User: How can a small protein grip a site where exposed hydrophobic side chains lie beside polar groups and positive charges? The target is the archaeal large ribosomal subunit protein eL30, and the starting design is an 83-residue minibinder.

Target: MVKTRSRKKGKRGGPEKSTLSTIPREIRRAVDTGKVVFGSRQGIDFAEKEGKAKLLVVSSNCPKDLKETVENNCKKSQTAFFEFTGTSVELGSLCGKPFLVAVLSVLDEGNSDILKVIGKK

Starting binder: SMKEILEEIKEEYGKNAVFIDKDMAEENAKYMSKLPGAKVIERDGVVAVIWKDIVLIFDKDKDEPGMVFEDEETVKEIKKLLQ

Structure prediction before any mutation:
């Protein structure tokens, strides 16, 4: 009887080894299982009415003035801030959306570990 | 009117929408309108872009978020309203 060789299930690399693959994966998981809004104004508005945004993510090509505004609001509200290495096209695609995403806000991380992996500095 | 249709869509299907900022809606309308098979309806100050099972719709005269619908059943109903 030939035993099928089971590949060892994907051993997670150490947290530091896979920052890009880990962070993008956790962003997508937050979109799929949590609550995410698109746009800096929506994030601020929803935080006032439905709870505080826990993380804001900007694309690498986010206009400088907008990025600074988002980052300053994050400092003021003590909200986590992360600059995604890809463009707005890539961030949209990562989120499984057919539209460009320059800014997104995580209101609920769902089943993702995005807040843990971002918080590791 | 098209604004009345937009209000009906908000009321009936707003819970199914992904909301995006007005500036993002405008930029995405330009982007999506160039996709193969995209259909654009602009009437009474309302812009709707339809591509596959995705509808982007917003009032360009108001400073409020645009709506994106991606749910096949919801999009089917919205397409009927937009005829």
């Amino acid at each position: 009887m030939v035993k099928t060789r089971s590949r060892k299930k994907g051993k997670r690399g150490g947290p530091e080894k896979s920052t890009l693959s880990t962070i993008p994966r956790e962003i997508r998981r937050a979109v799929d299982t949590g609550k995410v809004v698109f746009g800096s104004r929506q994030g601020i508005d929803f935080a006032e009415k439905e709870g505080k945004a826990k993380l804001l993510v900007v694309s690498s090509n986010c206009p400088k003035d907008l990025k600074e505004t988002v980052e300053n609001n994050c400092k003021k509200s003590q909200t986590a801030f992360f600059e995604f290495t890809g463009t707005s096209v890539e961030l949209g695609s990562l989120c499984g959306k057919p539209f460009l995403v320059a800014v997104l806000s995580v209101l609920d991380e769902g089943n993702s570990d995005i807040l843990k992996v971002i918080g590791k500095k | 009117s098209m604004k009345e249709i937009l209000e009906e869509i908000k009321e009936e299907y707003g819970k199914n929408a992904v909301f995006i900022d007005k500036d993002m809606a405008e930029e995405n309308a330009k982007y999506m309108s160039k996709l193969p098979g995209a259909k654009v309806i602009e009437r009474d100050g309302v812009v709707a872009v339809i591509w596959k099972d995705i509808v982007l719709i917003f009032d360009k005269d108001k400073d409020e978020p645009g709506m994106v619908f991606e749910d096949e059943e919801t999009v089917k109903e919205i397409k009927k309203l937009l005829q």

Expert: It has to cover the greasy surface, including target F38, P98, F99 and L100, without leaving polar neighbors such as S40, R41, Q42 and K97 short of partners. All structures and binding changes here are computed predictions, not laboratory measurements. Substitutions are always in the binder, and each design is compared with the baseline, the best so far.

User: Binder strand residues I54 and V68 rest on target P98 and F99, respectively. Does I54→V + V68→I weaken binding?

Expert: No, predicted binding is much stronger, and this becomes the baseline. Both contacts persist, while binder F19 gains a backbone hydrogen bond with target R41 and binder D21 a salt bridge to it. Shrinking one side chain and enlarging the other may seat the binder better.

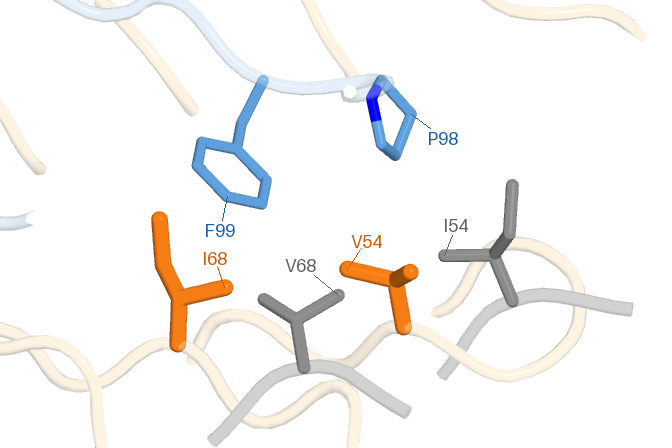
I54→V + V68→I beside target P98 and F99, with old side chains gray, new ones orange and target residues blue. Each close-up shows one of several predicted models, with close polar atoms joined by dashes; the text counts only contacts that most of the models share.

User: Loop residue D21 bonds to target S40 and R41, while E70 lies against target F99 and salt-bridges K97. Would D21→Y + E70→D strengthen binding?

Expert: No, it is predicted to weaken greatly. D70 keeps its salt bridge, but Y21 trades polar bonds for contact with target S40 and I44. A bulky neutral ring probably suits this spot poorly.

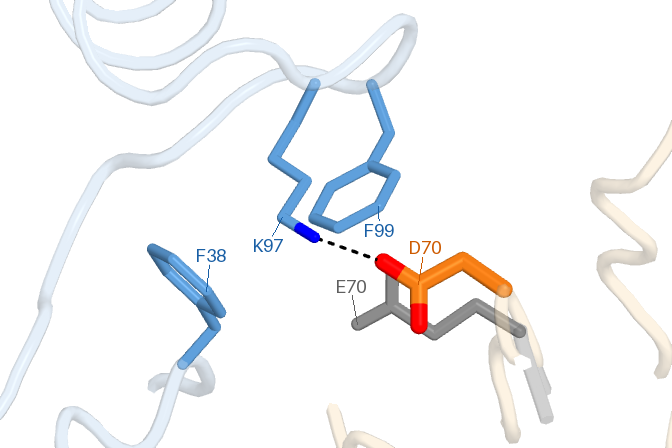
E70→D with target F38, K97 and F99.

User: Strand residue F19 hydrogen-bonds through its backbone to target S40, R41 and Q42, and helix residue M32 touches target F99. How does F19→D + M32→E compare with the baseline?

Expert: It probably underperforms by a wide margin, and no reliable bound arrangement emerges. Burying a new carboxylate against F99 could be costly, as could losing the ring at 19.

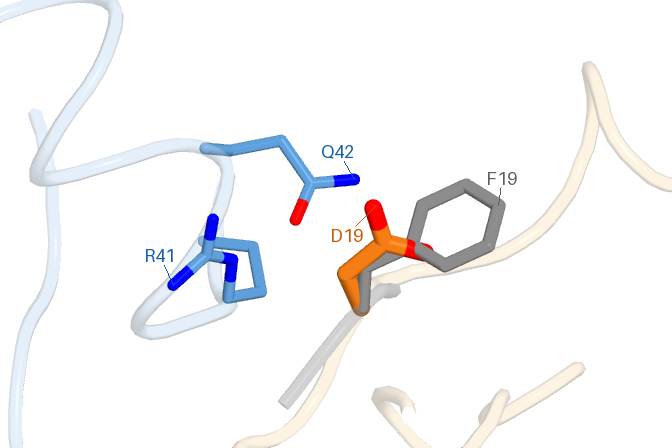
F19→D laid onto the earlier pose, with target R41 and Q42.

User: Back at the residues that pair with target R41 and K97, does D21→S + E70→D disrupt association?

Expert: Yes, predicted association is weaker. S21 only grazes target S40 and cannot form the R41 salt bridge, while D70 keeps K97 but leaves F99. With D70 common to both designs, serine appears less harmful than tyrosine at 21.

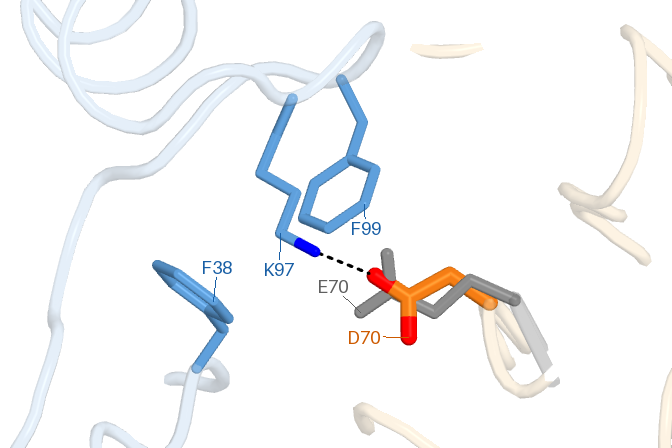
E70→D near target F38, K97 and F99.

User: V54 touches target P98, and E70 pairs with target K97. Does V54→Q + E70→M make a weaker binder?

Expert: Yes, much weaker in the prediction. Both new residues touch P98, but the K97 salt bridge disappears, the binder shifts, and F19 loses its backbone bonds with target S40 and R41. Extra hydrophobic contact from methionine apparently cannot compensate.

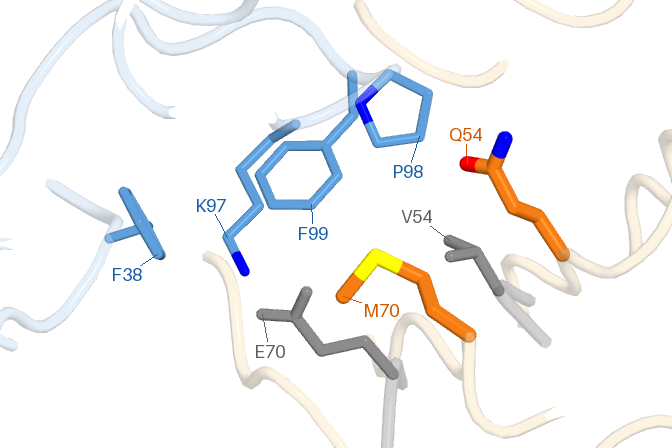
V54→Q + E70→M with target F38, K97, P98 and F99.

User: F19 leans on target R41 and Q42, and M32 on target F99. If the binder carried F19→L + M32→W, would binding strengthen?

Expert: No, it is expected to weaken sharply, with no dependable pose. Both positions stay hydrophobic, so shape may matter: leucine lacks the flat ring, and tryptophan may crowd F99.

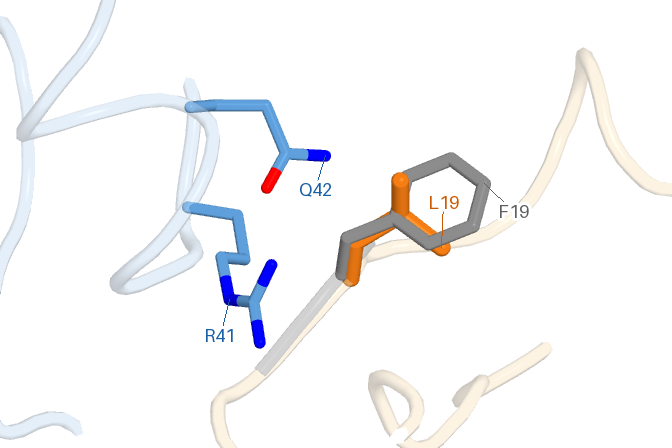
F19→L with target R41 and Q42.

User: M32 and V54 cover neighboring target residues, F99 and P98. Evaluate M32→F + V54→I against the baseline.

Expert: It probably falls far short, and its placement on the target is uncertain. Both substitutions add bulk, which may overfill this region. The starting binder accommodates I54, which casts some suspicion on the ring at 32.

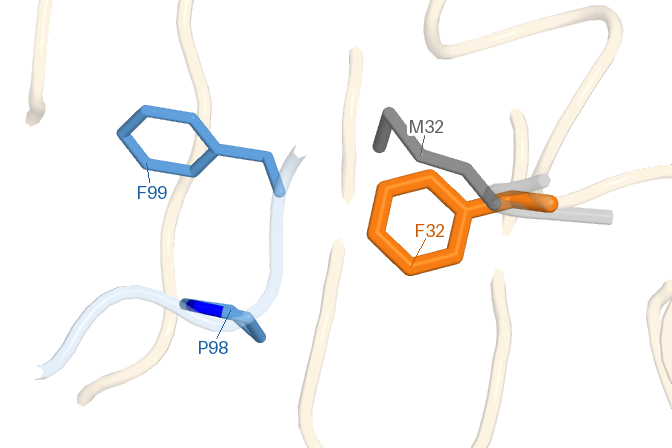
M32→F with target P98 and F99.

User: Helix residue M24 contacts target P63 and A102, and I68 contacts target F99. Does M24→G + I68→F disrupt association?

Expert: Yes, severely, according to the prediction. G24 makes no lasting contact, and although F68 reaches both P98 and F99, backbone hydrogen bonds from binder A17 and F19 are lost. Glycine may loosen the helix, or the larger ring may displace the binder.

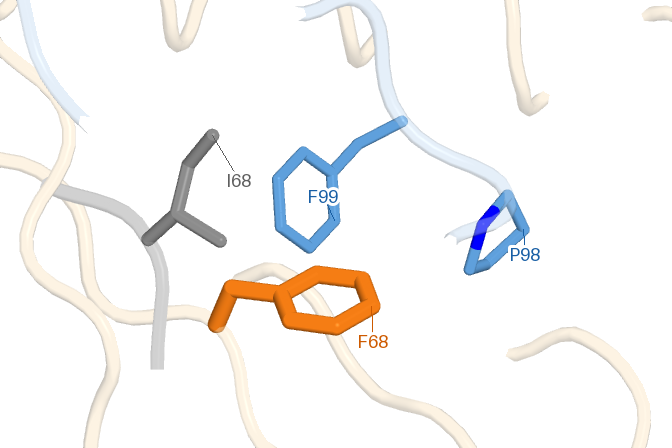
I68→F with target P98 and F99.

User: Helix residue Y31 spans target V89, F99 and L100, while loop residue L35 just brushes target P98. Does Y31→R + L35→F weaken binding?

Expert: Yes, predicted binding drops greatly. F35 settles against P98, but R31 loses F99, and binder D21 loses its bond to target S40. Arginine may suit this greasy patch poorly, though F35 could also be responsible.

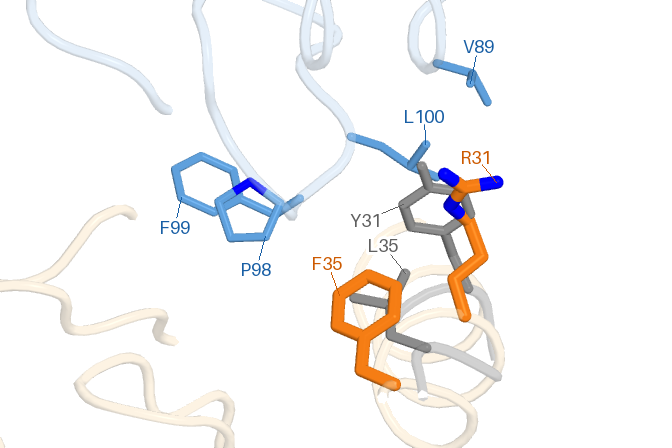
Y31→R + L35→F with target V89, P98, F99 and L100.

User: D21 bonds to target S40 and R41, and helix residue N28 hydrogen-bonds to the backbone of target L100. Would D21→N + N28→T strengthen binding?

Expert: No, modelled binding is far weaker, with no trustworthy pose. Asparagine removes the charge at 21, and threonine is probably too short to reach the L100 backbone.

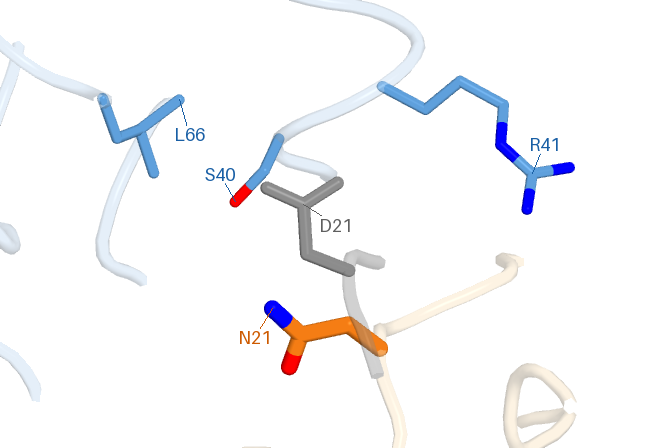
D21→N with target S40, R41 and L66.

User: Strand residue V18 touches target F38, and F19 runs along target S40 to Q42. How does V18→I + F19→Y compare?

Expert: It probably outperforms the baseline, and it takes over that role. I18 reaches target F99 as well as F38, while Y19 preserves the ring contacts and backbone bonds. Fuller hydrophobic packing is a plausible reason, though the hydroxyl may contribute too.

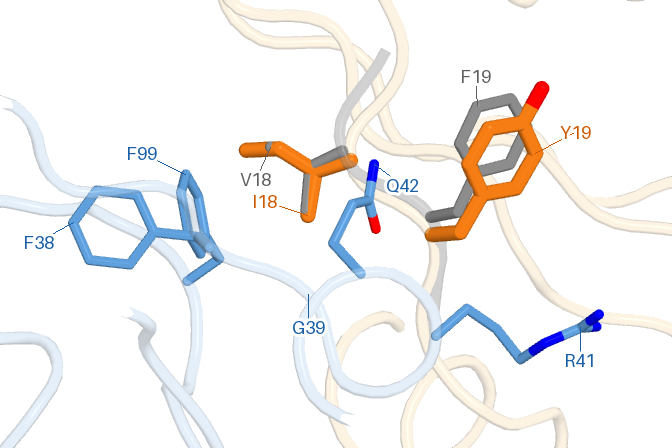
V18→I + F19→Y with target F38, G39, R41, Q42 and F99.

User: In this baseline, helix residue E27 grazes target L100, and L35 rests on target P98. Does E27→L + L35→M disrupt association?

Expert: Yes, predicted association is weaker. L27 still only skims L100, and M35 stays on P98, so the contacts do not explain the decline.

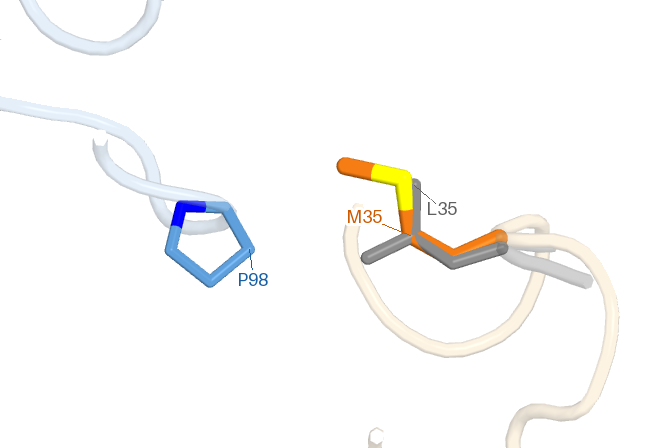
L35→M with target P98.

User: I18 sits against target F38 and F99, and E70 against target K97 and F99. Does I18→R + E70→D make a weaker binder?

Expert: Yes, the prediction is far weaker and gives no settled arrangement. Earlier designs with D70 still dock, so I suspect the positive charge placed against hydrophobic rings.

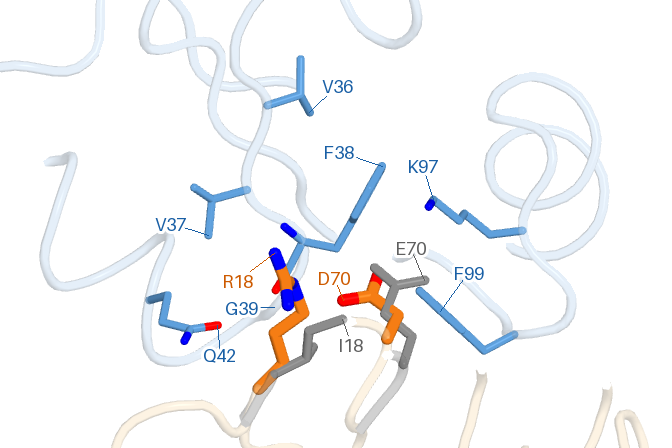
I18→R + E70→D with target residues including F38, Q42, K97 and F99.

User: Loop residue A17 hydrogen-bonds through its backbone to target Q42, and I68 touches target F99. Would A17→L + I68→F strengthen binding?

Expert: No, it is expected to weaken greatly. The binder shifts, L17 finds no steady partner, and Y19 loses its backbone bonds with target S40 and R41. F68 again spans P98 and F99. Both designs carrying it lose those bonds, suggesting that its bulk pushes the binder out of register.

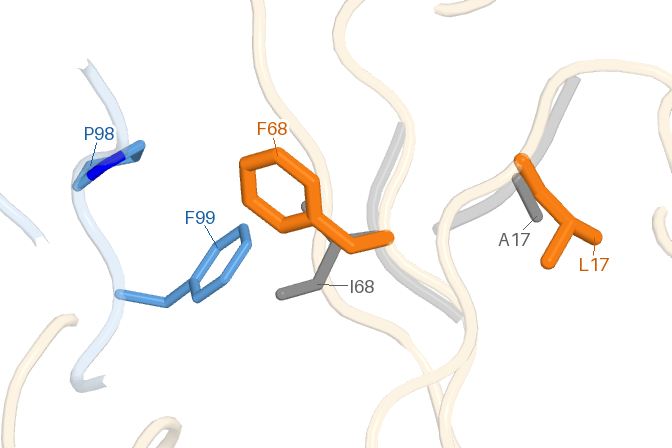
A17→L + I68→F with target P98 and F99, the old binder laid onto the new pose.

User: D21 now hydrogen-bonds to target S40 through both backbone and side chain, and E70 still pairs with target K97. Evaluate D21→Y + E70→T.

Expert: It probably underperforms badly. Y21 lies against target I44 and L66 instead, and T70 retains only F99. Losing polar anchors at both places is the likely cost.

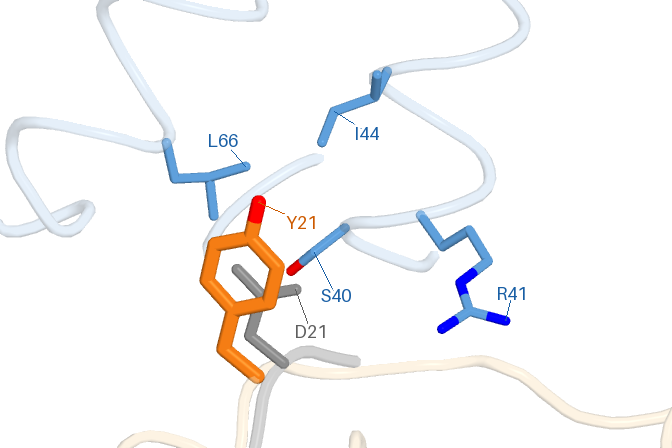
D21→Y with target S40, R41, I44 and L66.

User: With D21 bonded to target S40 and M32 against target F99, does D21→N + M32→F disrupt association?

Expert: Yes, the predicted disruption is large. N21 keeps only the backbone bond to S40, and F32 contacts P98 instead of F99. Either change could account for it.

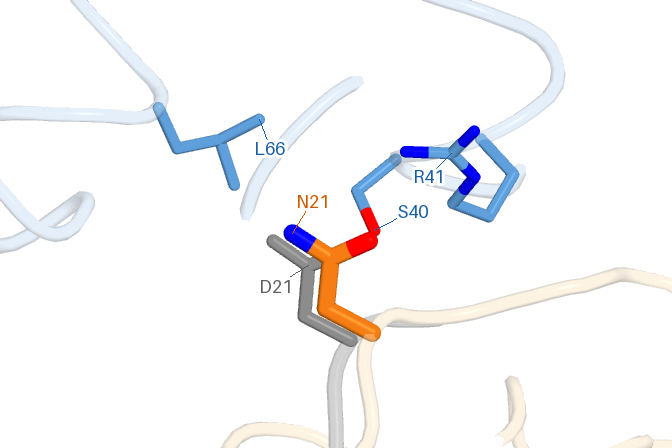
D21→N with target S40, R41 and L66.

User: E27 brushes target L100, and Y31 covers target V89, F99 and L100. Does E27→R + Y31→H weaken binding?

Expert: No, predicted binding is about the same, and the baseline stays. R27 makes only glancing contacts with target N61, P63 and L100. H31 loses F99 but keeps V89 and L100 and hydrogen-bonds to the P98 backbone, which may offset the loss.

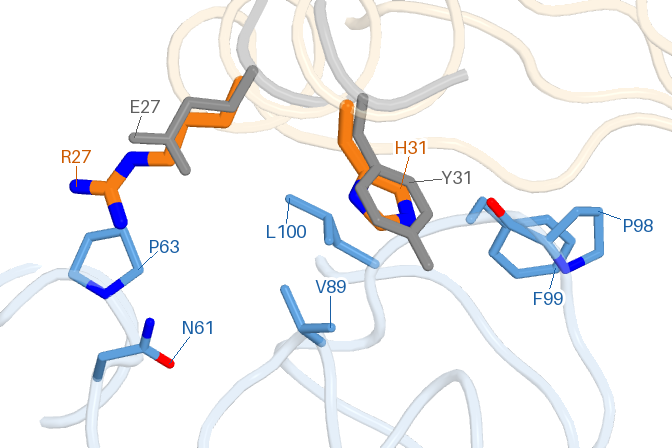
E27→R + Y31→H with target N61, P63, V89, P98, F99 and L100.

User: Which design is best overall?

Expert: The one carrying V18→I + F19→Y + I54→V + V68→I. Its interface is modelled confidently, and its predicted binding is far stronger than the starting binder's.

Final binder: SMKEILEEIKEEYGKNAIYIDKDMAEENAKYMSKLPGAKVIERDGVVAVIWKDVVLIFDKDKDEPGMIFEDEETVKEIKKLLQ

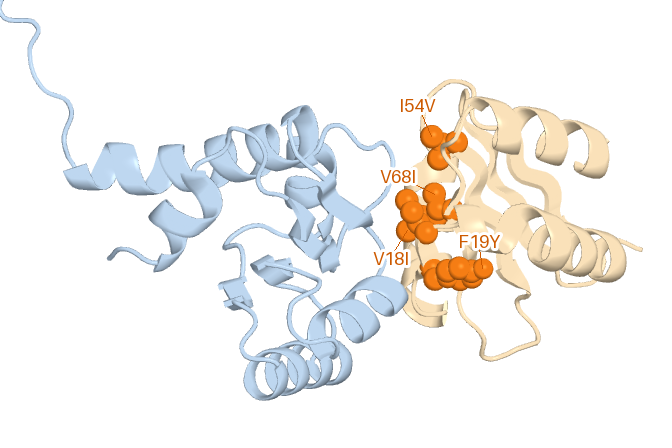
The final complex, with the target pale blue, the binder pale orange and side chains that differ from the start as orange spheres.

User: What does this target want from a binder?

Expert: The predictions favor closely fitted hydrophobic side chains around target F38, P98 and F99: binder I18, V54 and I68, supported by M32, L35 and W51. They also favor an aromatic residue at 19 with its backbone bonded to target S40 to Q42, aspartate at 21 beside S40, and glutamate at 70 reaching K97. Around target L100, the best design keeps M24, the hydrogen-bonding N28 and a ring at 31, where histidine appears tolerable alongside R27.

The predictions disfavor large rings at 21, 32 and 68, new charges at 18, 19 and 32, and removal of the acidic anchors. Because every substitution comes with a partner, these individual preferences remain inferences.